# Reading a minibinder's interface with MobC

Target, the bacterial plasmid mobilization relaxosome protein MobC: MSNRTRPYAYTFRVTENERKIIDEKIKSSGLTMTAFIIKAITNKPIVVFANSGEILNELKRQGNNLNQIVRANYYGLTTKRELLSCVEELKNTYHNISKAIEGM

Starting minibinder: DDDDDDDELDEEFDEDGLEEELRRLERRVREKFGGDPDGPIARIFRSMFNILRILLRMVKRLAEEGDVELARNIRNHYKPFQNIVRRFLRAIAQ

Modelled complex:
């Protein structure tokens, strides 16, 4: 124990499908499990997209709003101005996504 | 070898060209993120595509009903939205 090259351990749980994928990739790599996992993690950056939860919630709200207004317009219950106003709100949402892309 | 056709279609009122481009984008996203469909990135793309599909159906309906000016106005907003999806895919895939 005190002479181990790798004295620390990590544990995690996987589903049956995840286990099959991991086992296949380890086998095809010809590496030990430890060597494969360390190489796979250290050679591939994790993509981080800030504010993804806020963006998703905003998109869901705008999608619901758009769907309601489009339906109401189909039945003659809204004006063209109301429809265009909804589209302008979407412009702000997609602009926020564009700004987040630039921050990457 | 003929990817240059996209620019020509963007200059006219061509709902079918926009619909084909949307399907191409959806396919590319599914190929890259379909293995984690409940992940935050996949959910964001799905929400963006849902909005674009609603807009495109509305543009087609308004054009069929003779509201060509309104249909054109909404189409002009649609194209920048689709470009933002394309830019997002490019940024995230790298």
């Amino acid at each position: 124990m005190s002479n181990r090259t790798r004295p620390y351990a990590y544990t995690f749980r996987v589903t049956e499908n995840e286990r099959k994928i991991i086992d296949e990739k380890i086998k095809s790599s010809g590496l030990t499990m430890t060597a494969f996992i360390i190489k796979a993690i250290t050679n591939k950056p994790i993509v981080v997209f800030a504010n993804s939860g806020e963006i998703l919630n905003e998109l869901k709200r705008q999608g619901n709003n758009l769907n309601q207004i489009v339906r109401a317009n189909y039945y003659g219950l809204t004006t063209k101005r109301e429809l265009l106003s909804c589209v302008e709100e979407l412009k702000n949402t997609y602009h926020n996504i564009s700004k987040a892309i630039e921050g990457m | 070898d003929d990817d240059d056709d996209d620019d020509e279609l963007d200059e006219e009122f061509d709902e079918d060209g926009l619909e084909e481009e949307l399907r191409r984008l959806e396919r590319r996203v599914r190929e890259k993120f379909g293995g984690d469909p409940d992940g935050p990135i996949a959910r964001i793309f799905r929400s963006m595509f849902n909005i674009l599909r609603i807009l495109l159906r509305m543009v087609k309906r308004l054009a069929e009903e003779g509201d060509v000016e309104l249909a054109r106005n909404i189409r002009n907003h649609y194209k920048p939205f689709q470009n933002i999806v394309r830019r997002f895919l490019r940024a995230i895939a790298q």

The site is mostly helical, running from target F49 to M104, and the binder meets it with helices 3 and 4. All structures and outcomes here are computed, so every effect on binding is a prediction, not a measurement.

Each mutant is made from, and compared with, the template: the best design so far. Residues belong to the binder unless marked as the target's.

## The middle of the interface

Problem: How does the starting design fare with S47T, I54F and L62F?

Solution: It scores below the template. All three larger side chains make contact: T47 adds target K60, F54 adds target N67, and F62 settles against target L83. However, I51 loses target Y94, so the added bulk may disturb packing nearby.

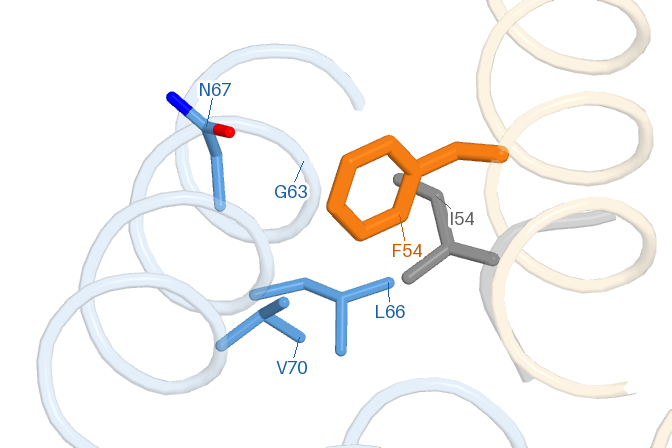
I54F beside target G63, L66, N67 and V70, with the old side chain gray, the new one orange and target residues blue. In every panel, a dashed line is a polar contact in that particular model; the text goes by what most predictions agree on, which may be fewer bonds.

Problem: What does M48A do on helix 3?

Solution: The mutant scores about level with the template, which stays. Alanine gives up target I97 but keeps target L59 and Y94, including the backbone hydrogen bond to the latter. Methionine's length seems dispensable.

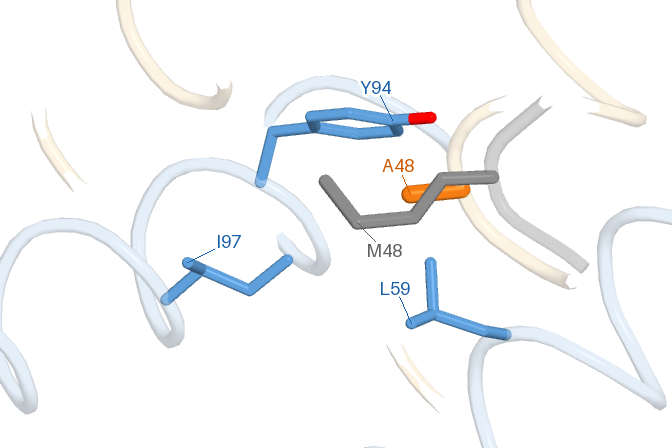
M48A with target L59, Y94 and I97.

Problem: What follows from P40E with F81K?

Solution: This pair scores far below the template. E40 gains a hydrogen bond to target S52, while K81 keeps target L90 and Y94 but loses target K91. Both introduce charge near nonpolar surface, where shedding water may cost more than a hydrogen bond repays.

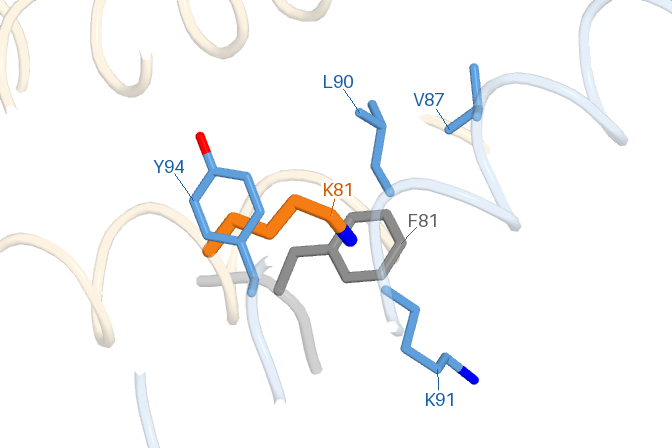
F81K with target V87, L90, K91 and Y94.

Problem: How do I54R, I74V and F81G compare?

Solution: They score roughly even with the template and are not kept. R54 trades packing on target L66 and V70 for a hydrogen bond to target N67. V74 and G81 hardly reach the target, but L55 and M58 pick up target V87. Such gains may offset the loss of the ring at 81.

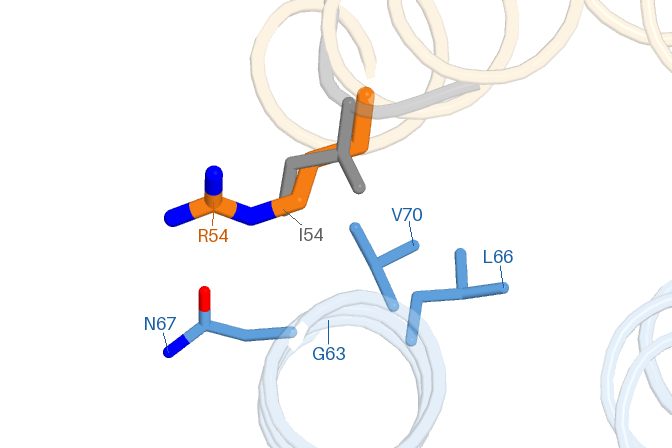
I54R with target G63, L66, N67 and V70.

## Along the paired helices

Problem: What happens with L52R, V85A and F88L?

Solution: The mutant scores far below the template, and no reliable bound arrangement emerges. F88 originally lies against target F49 and I101, whereas L52 and V85 only graze target Y94. Losing the aromatic ring or disrupting the binder's own packing could each be responsible.

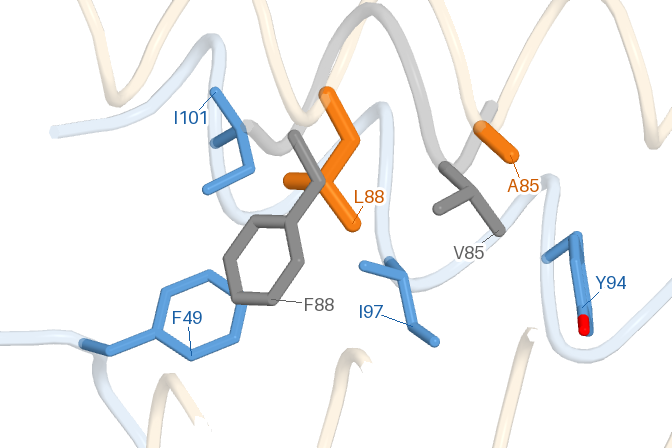
F88L and V85A with target F49, Y94, I97 and I101.

Problem: Where do P40I, I54L and Y78F place the design?

Solution: It scores above the template and replaces it, carrying all three forward. Proline only brushes target S52, but I40 covers target S52 and L56. L54 retains target L66 and V70 and adds target N67. Like the tyrosine before it, F78 has no lasting target contact. Broader nonpolar coverage plausibly helps, though no mutation can be credited alone.

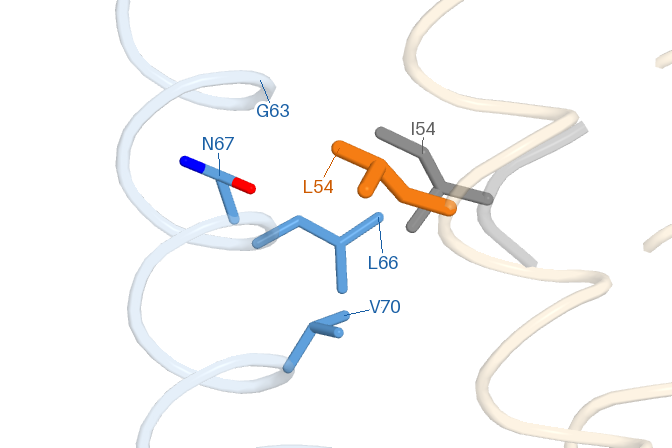
I54L with target G63, L66, N67 and V70.

Problem: What is the effect of L55I, L70W and R87H?

Solution: The result scores far below the template, and the binder sits differently. I55 loosens its contact with target L66. Position 70 moves from target K80 and L84 to target I69, V70 and Y74, and position 87 swaps a hydrogen bond with target S98 for packing on target I55. Tryptophan may be too bulky for the original seat.

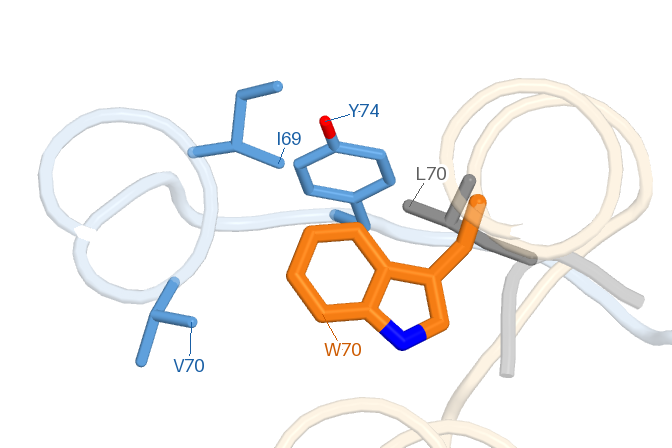
L70W with target I69, V70 and Y74, the old binder laid onto the new pose.

Problem: How do M48L, H77V and I84V fare?

Solution: Together they score below the template. L48 loses target I97 and the backbone hydrogen bond to target Y94. V77 adds target Y94, while V84 withdraws from it. Since alanine is tolerated at 48, leucine's branched shape is a likelier problem than its shorter reach, although the other mutations may contribute.

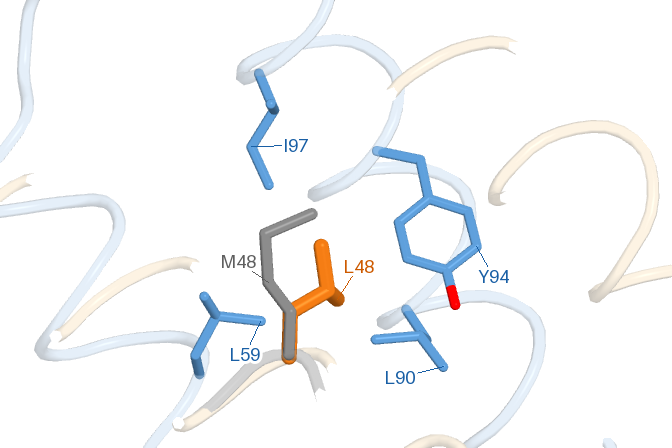
M48L with target L59, L90, Y94 and I97.

Problem: What comes of R57N with the loop mutation D67E?

Solution: The mutant scores much the same as the template, which remains. R57 only skims target V70, as D67 does target K80, and neither replacement holds a contact. Little seems to depend on either in this template.

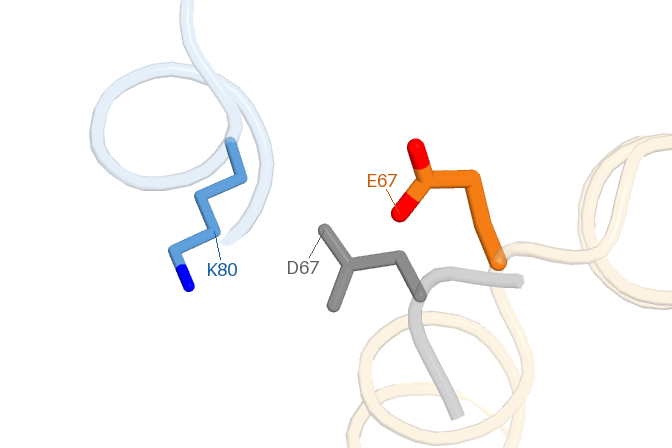
D67E with target K80.

Problem: What do I51A and F81P do?

Solution: They score far below the template. A51 keeps target L90 but loses target L59 and G63, and P81 loses target L90. Alanine probably leaves a central gap, while proline, lacking a backbone NH, may distort helix 4.

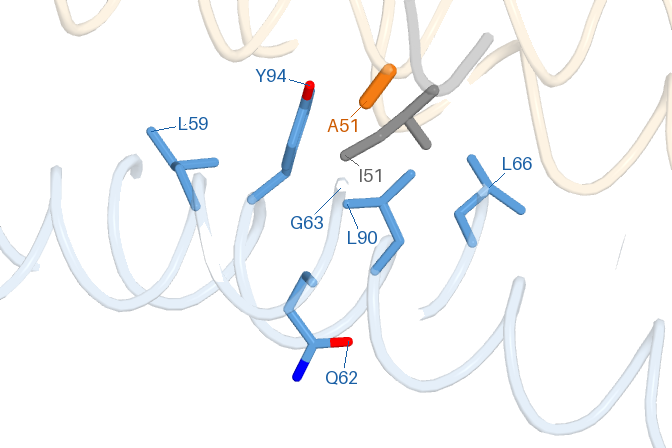
I51A with target L59, Q62, G63, L66, L90 and Y94.

## Around target N73 and the neighboring packing

Problem: How does R61Y fare near the end of helix 3?

Solution: It scores below the template. Arginine hydrogen-bonds to target N73 and the backbone of target V70, and rests on target Y74. Tyrosine merely leans on target N73, its rigid ring apparently unable to place a polar group suitably.

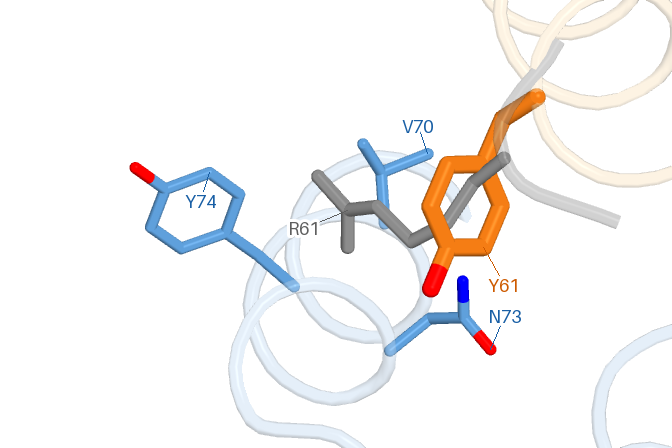
R61Y with target V70, N73 and Y74.

Problem: What about R61Q?

Solution: This mutant scores above the template and takes its place. Glutamine keeps the hydrogen bond to target N73 and the contact with target Y74, though not the backbone bond to target V70 in this model. A shorter, neutral amide may meet this polar edge at less cost than arginine.

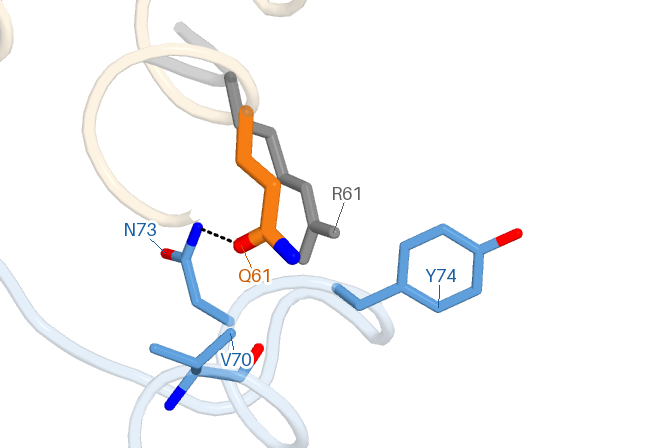
R61Q with target V70, N73 and Y74.

Problem: What results from V59M with I84V?

Solution: The pair scores on a par with the template and is set aside. Neither residue at 59 holds onto the target. V84 loses target S98 but keeps target Y94 and I97, seemingly enough to preserve the fit.

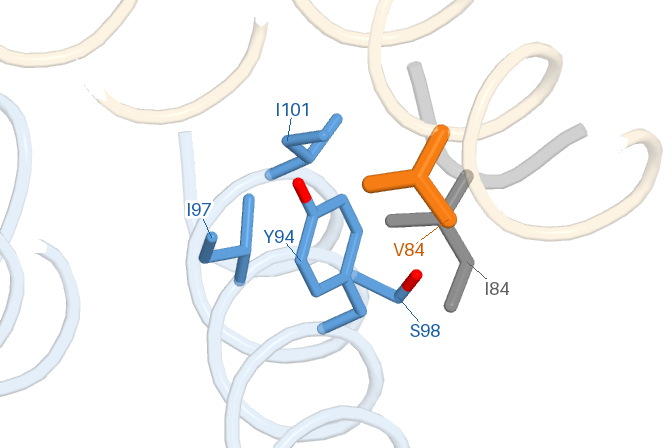
I84V with target Y94, I97, S98 and I101.

Problem: What does G66H do in the loop between helices 3 and 4?

Solution: It scores far below the template. Neither residue has a steady target contact, and the mixed gains and losses nearby do not explain the drop. The turn may need a backbone shape that glycine adopts more easily.

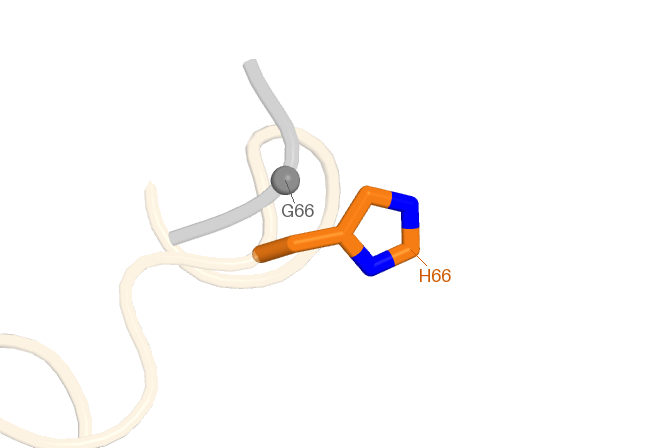
G66H, with no target residue close enough to be drawn.

Problem: How do M48I, L54T and I74A compare?

Solution: This combination scores below the template. I48 retains only target L59, losing target Y94 and I97, and A74 scarcely reaches target V87. T54 keeps target L66 and N67 and adds target V70. As with leucine, branching at 48 coincides with loss of the backbone hydrogen bond, but the cause is not isolated.

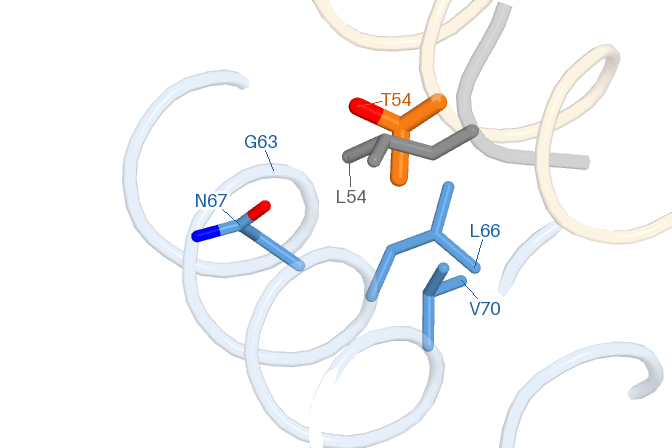
L54T with target G63, L66, N67 and V70.

Problem: What follows from M58L with E65Q?

Solution: The mutant scores above the template, and both mutations carry forward. L58 keeps target L83 and exchanges target V70 for N73. Where glutamate has only a glancing contact, Q65 hydrogen-bonds to target N73, including its backbone. An amide can donate as well as accept hydrogen bonds, which may help, though L58 could share the credit.

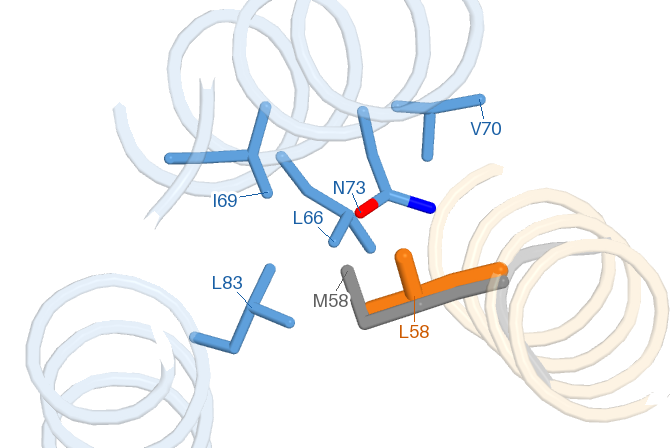
M58L with target L66, I69, V70, N73 and L83.

## The helix faces and their flanks

Problem: What happens with L54E, L58R and I74T?

Solution: They score far below the template, and the binder shifts. E54 keeps only target L66. R58 leaves target N73 and L83 for hydrogen bonds near target L66 and Q68, while T74 slides from target V87 to C86. Q61 loses its bond to target N73. Making all three nonpolar positions polar at once probably unseats this patch.

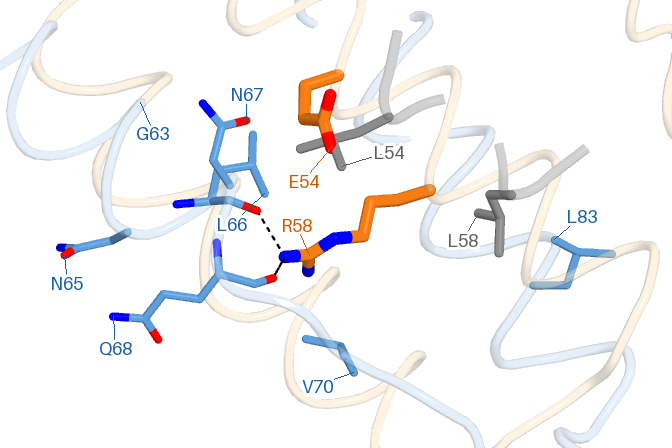
L58R and L54E with target G63, N65, L66, N67, Q68, V70 and L83.

Problem: What is the effect of R43Y?

Solution: It scores about even with the template and is not adopted. Both side chains lie against target L56. Tyrosine removes a positive charge near target K60, but that repulsion appears to matter little.

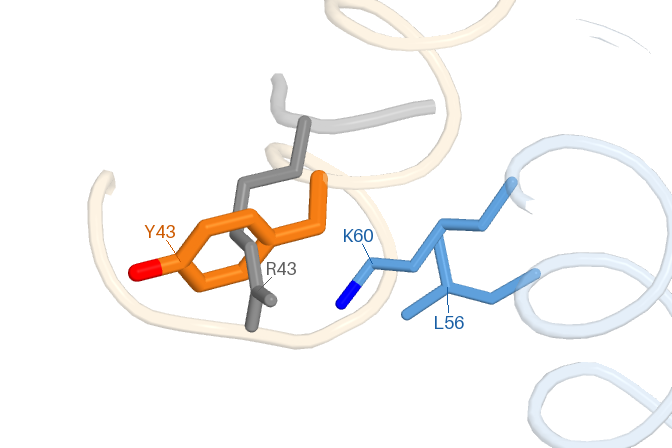
R43Y with target L56 and K60.

Problem: How does I84V fare alone?

Solution: It scores level with the template, which stands. Valine again keeps target Y94 and I97 and releases target S98. This tolerance suggests that M48L or H77V drives the drop in the earlier mutant containing all three.

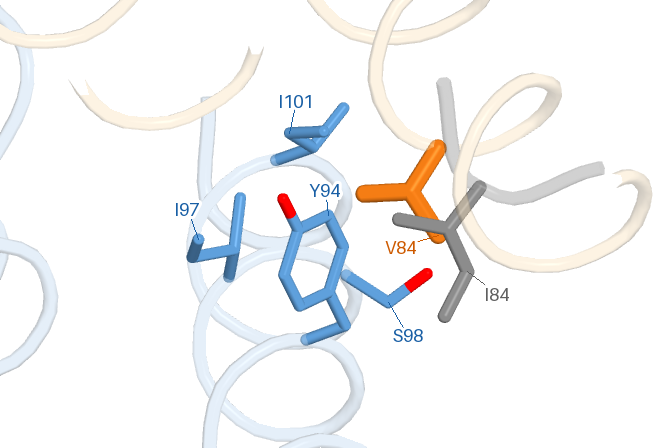
I84V with target Y94, I97, S98 and I101.

## What MobC wants from a binder

The best design carries P40I, I54L, M58L, R61Q, E65Q and Y78F. It scores far above the start, with a confidently predicted interface.

Its sequence: DDDDDDDELDEEFDEDGLEEELRRLERRVREKFGGDPDGIIARIFRSMFNILRLLLRLVKQLAEQGDVELARNIRNHFKPFQNIVRRFLRAIAQ

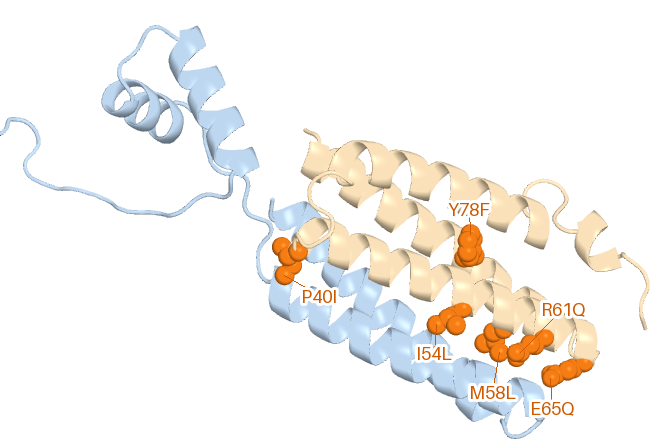
The final complex, target pale blue and binder pale orange, with side chains that differ from the start as orange spheres.

The predictions favor a long nonpolar face on helix 3: I40 and I44 over target L56, I51 between target L59 and L90, L54 on target L66 and V70, and L58 on target L83. Helix 4 completes it with L70 on target L84, F81 and I84 around target Y94, and F88 against target F49 and I101. Most of these positions are tested only in combination, and I44 not at all. At the polar edge, the models favor glutamines at 61 and 65 that hydrogen-bond to target N73, and in the adjoining loop they favor keeping G66.

There is some freedom: 43 accepts tyrosine, 48 alanine and 84 valine, and one combination tolerates R54 with G81. The predictions disfavor tyrosine at 61 and histidine at 66. Less certainly, they argue against branching at 48, shrinking 51 or 88, tryptophan at 70, lysine or proline at 81, and several polar substitutions at once in the nonpolar face.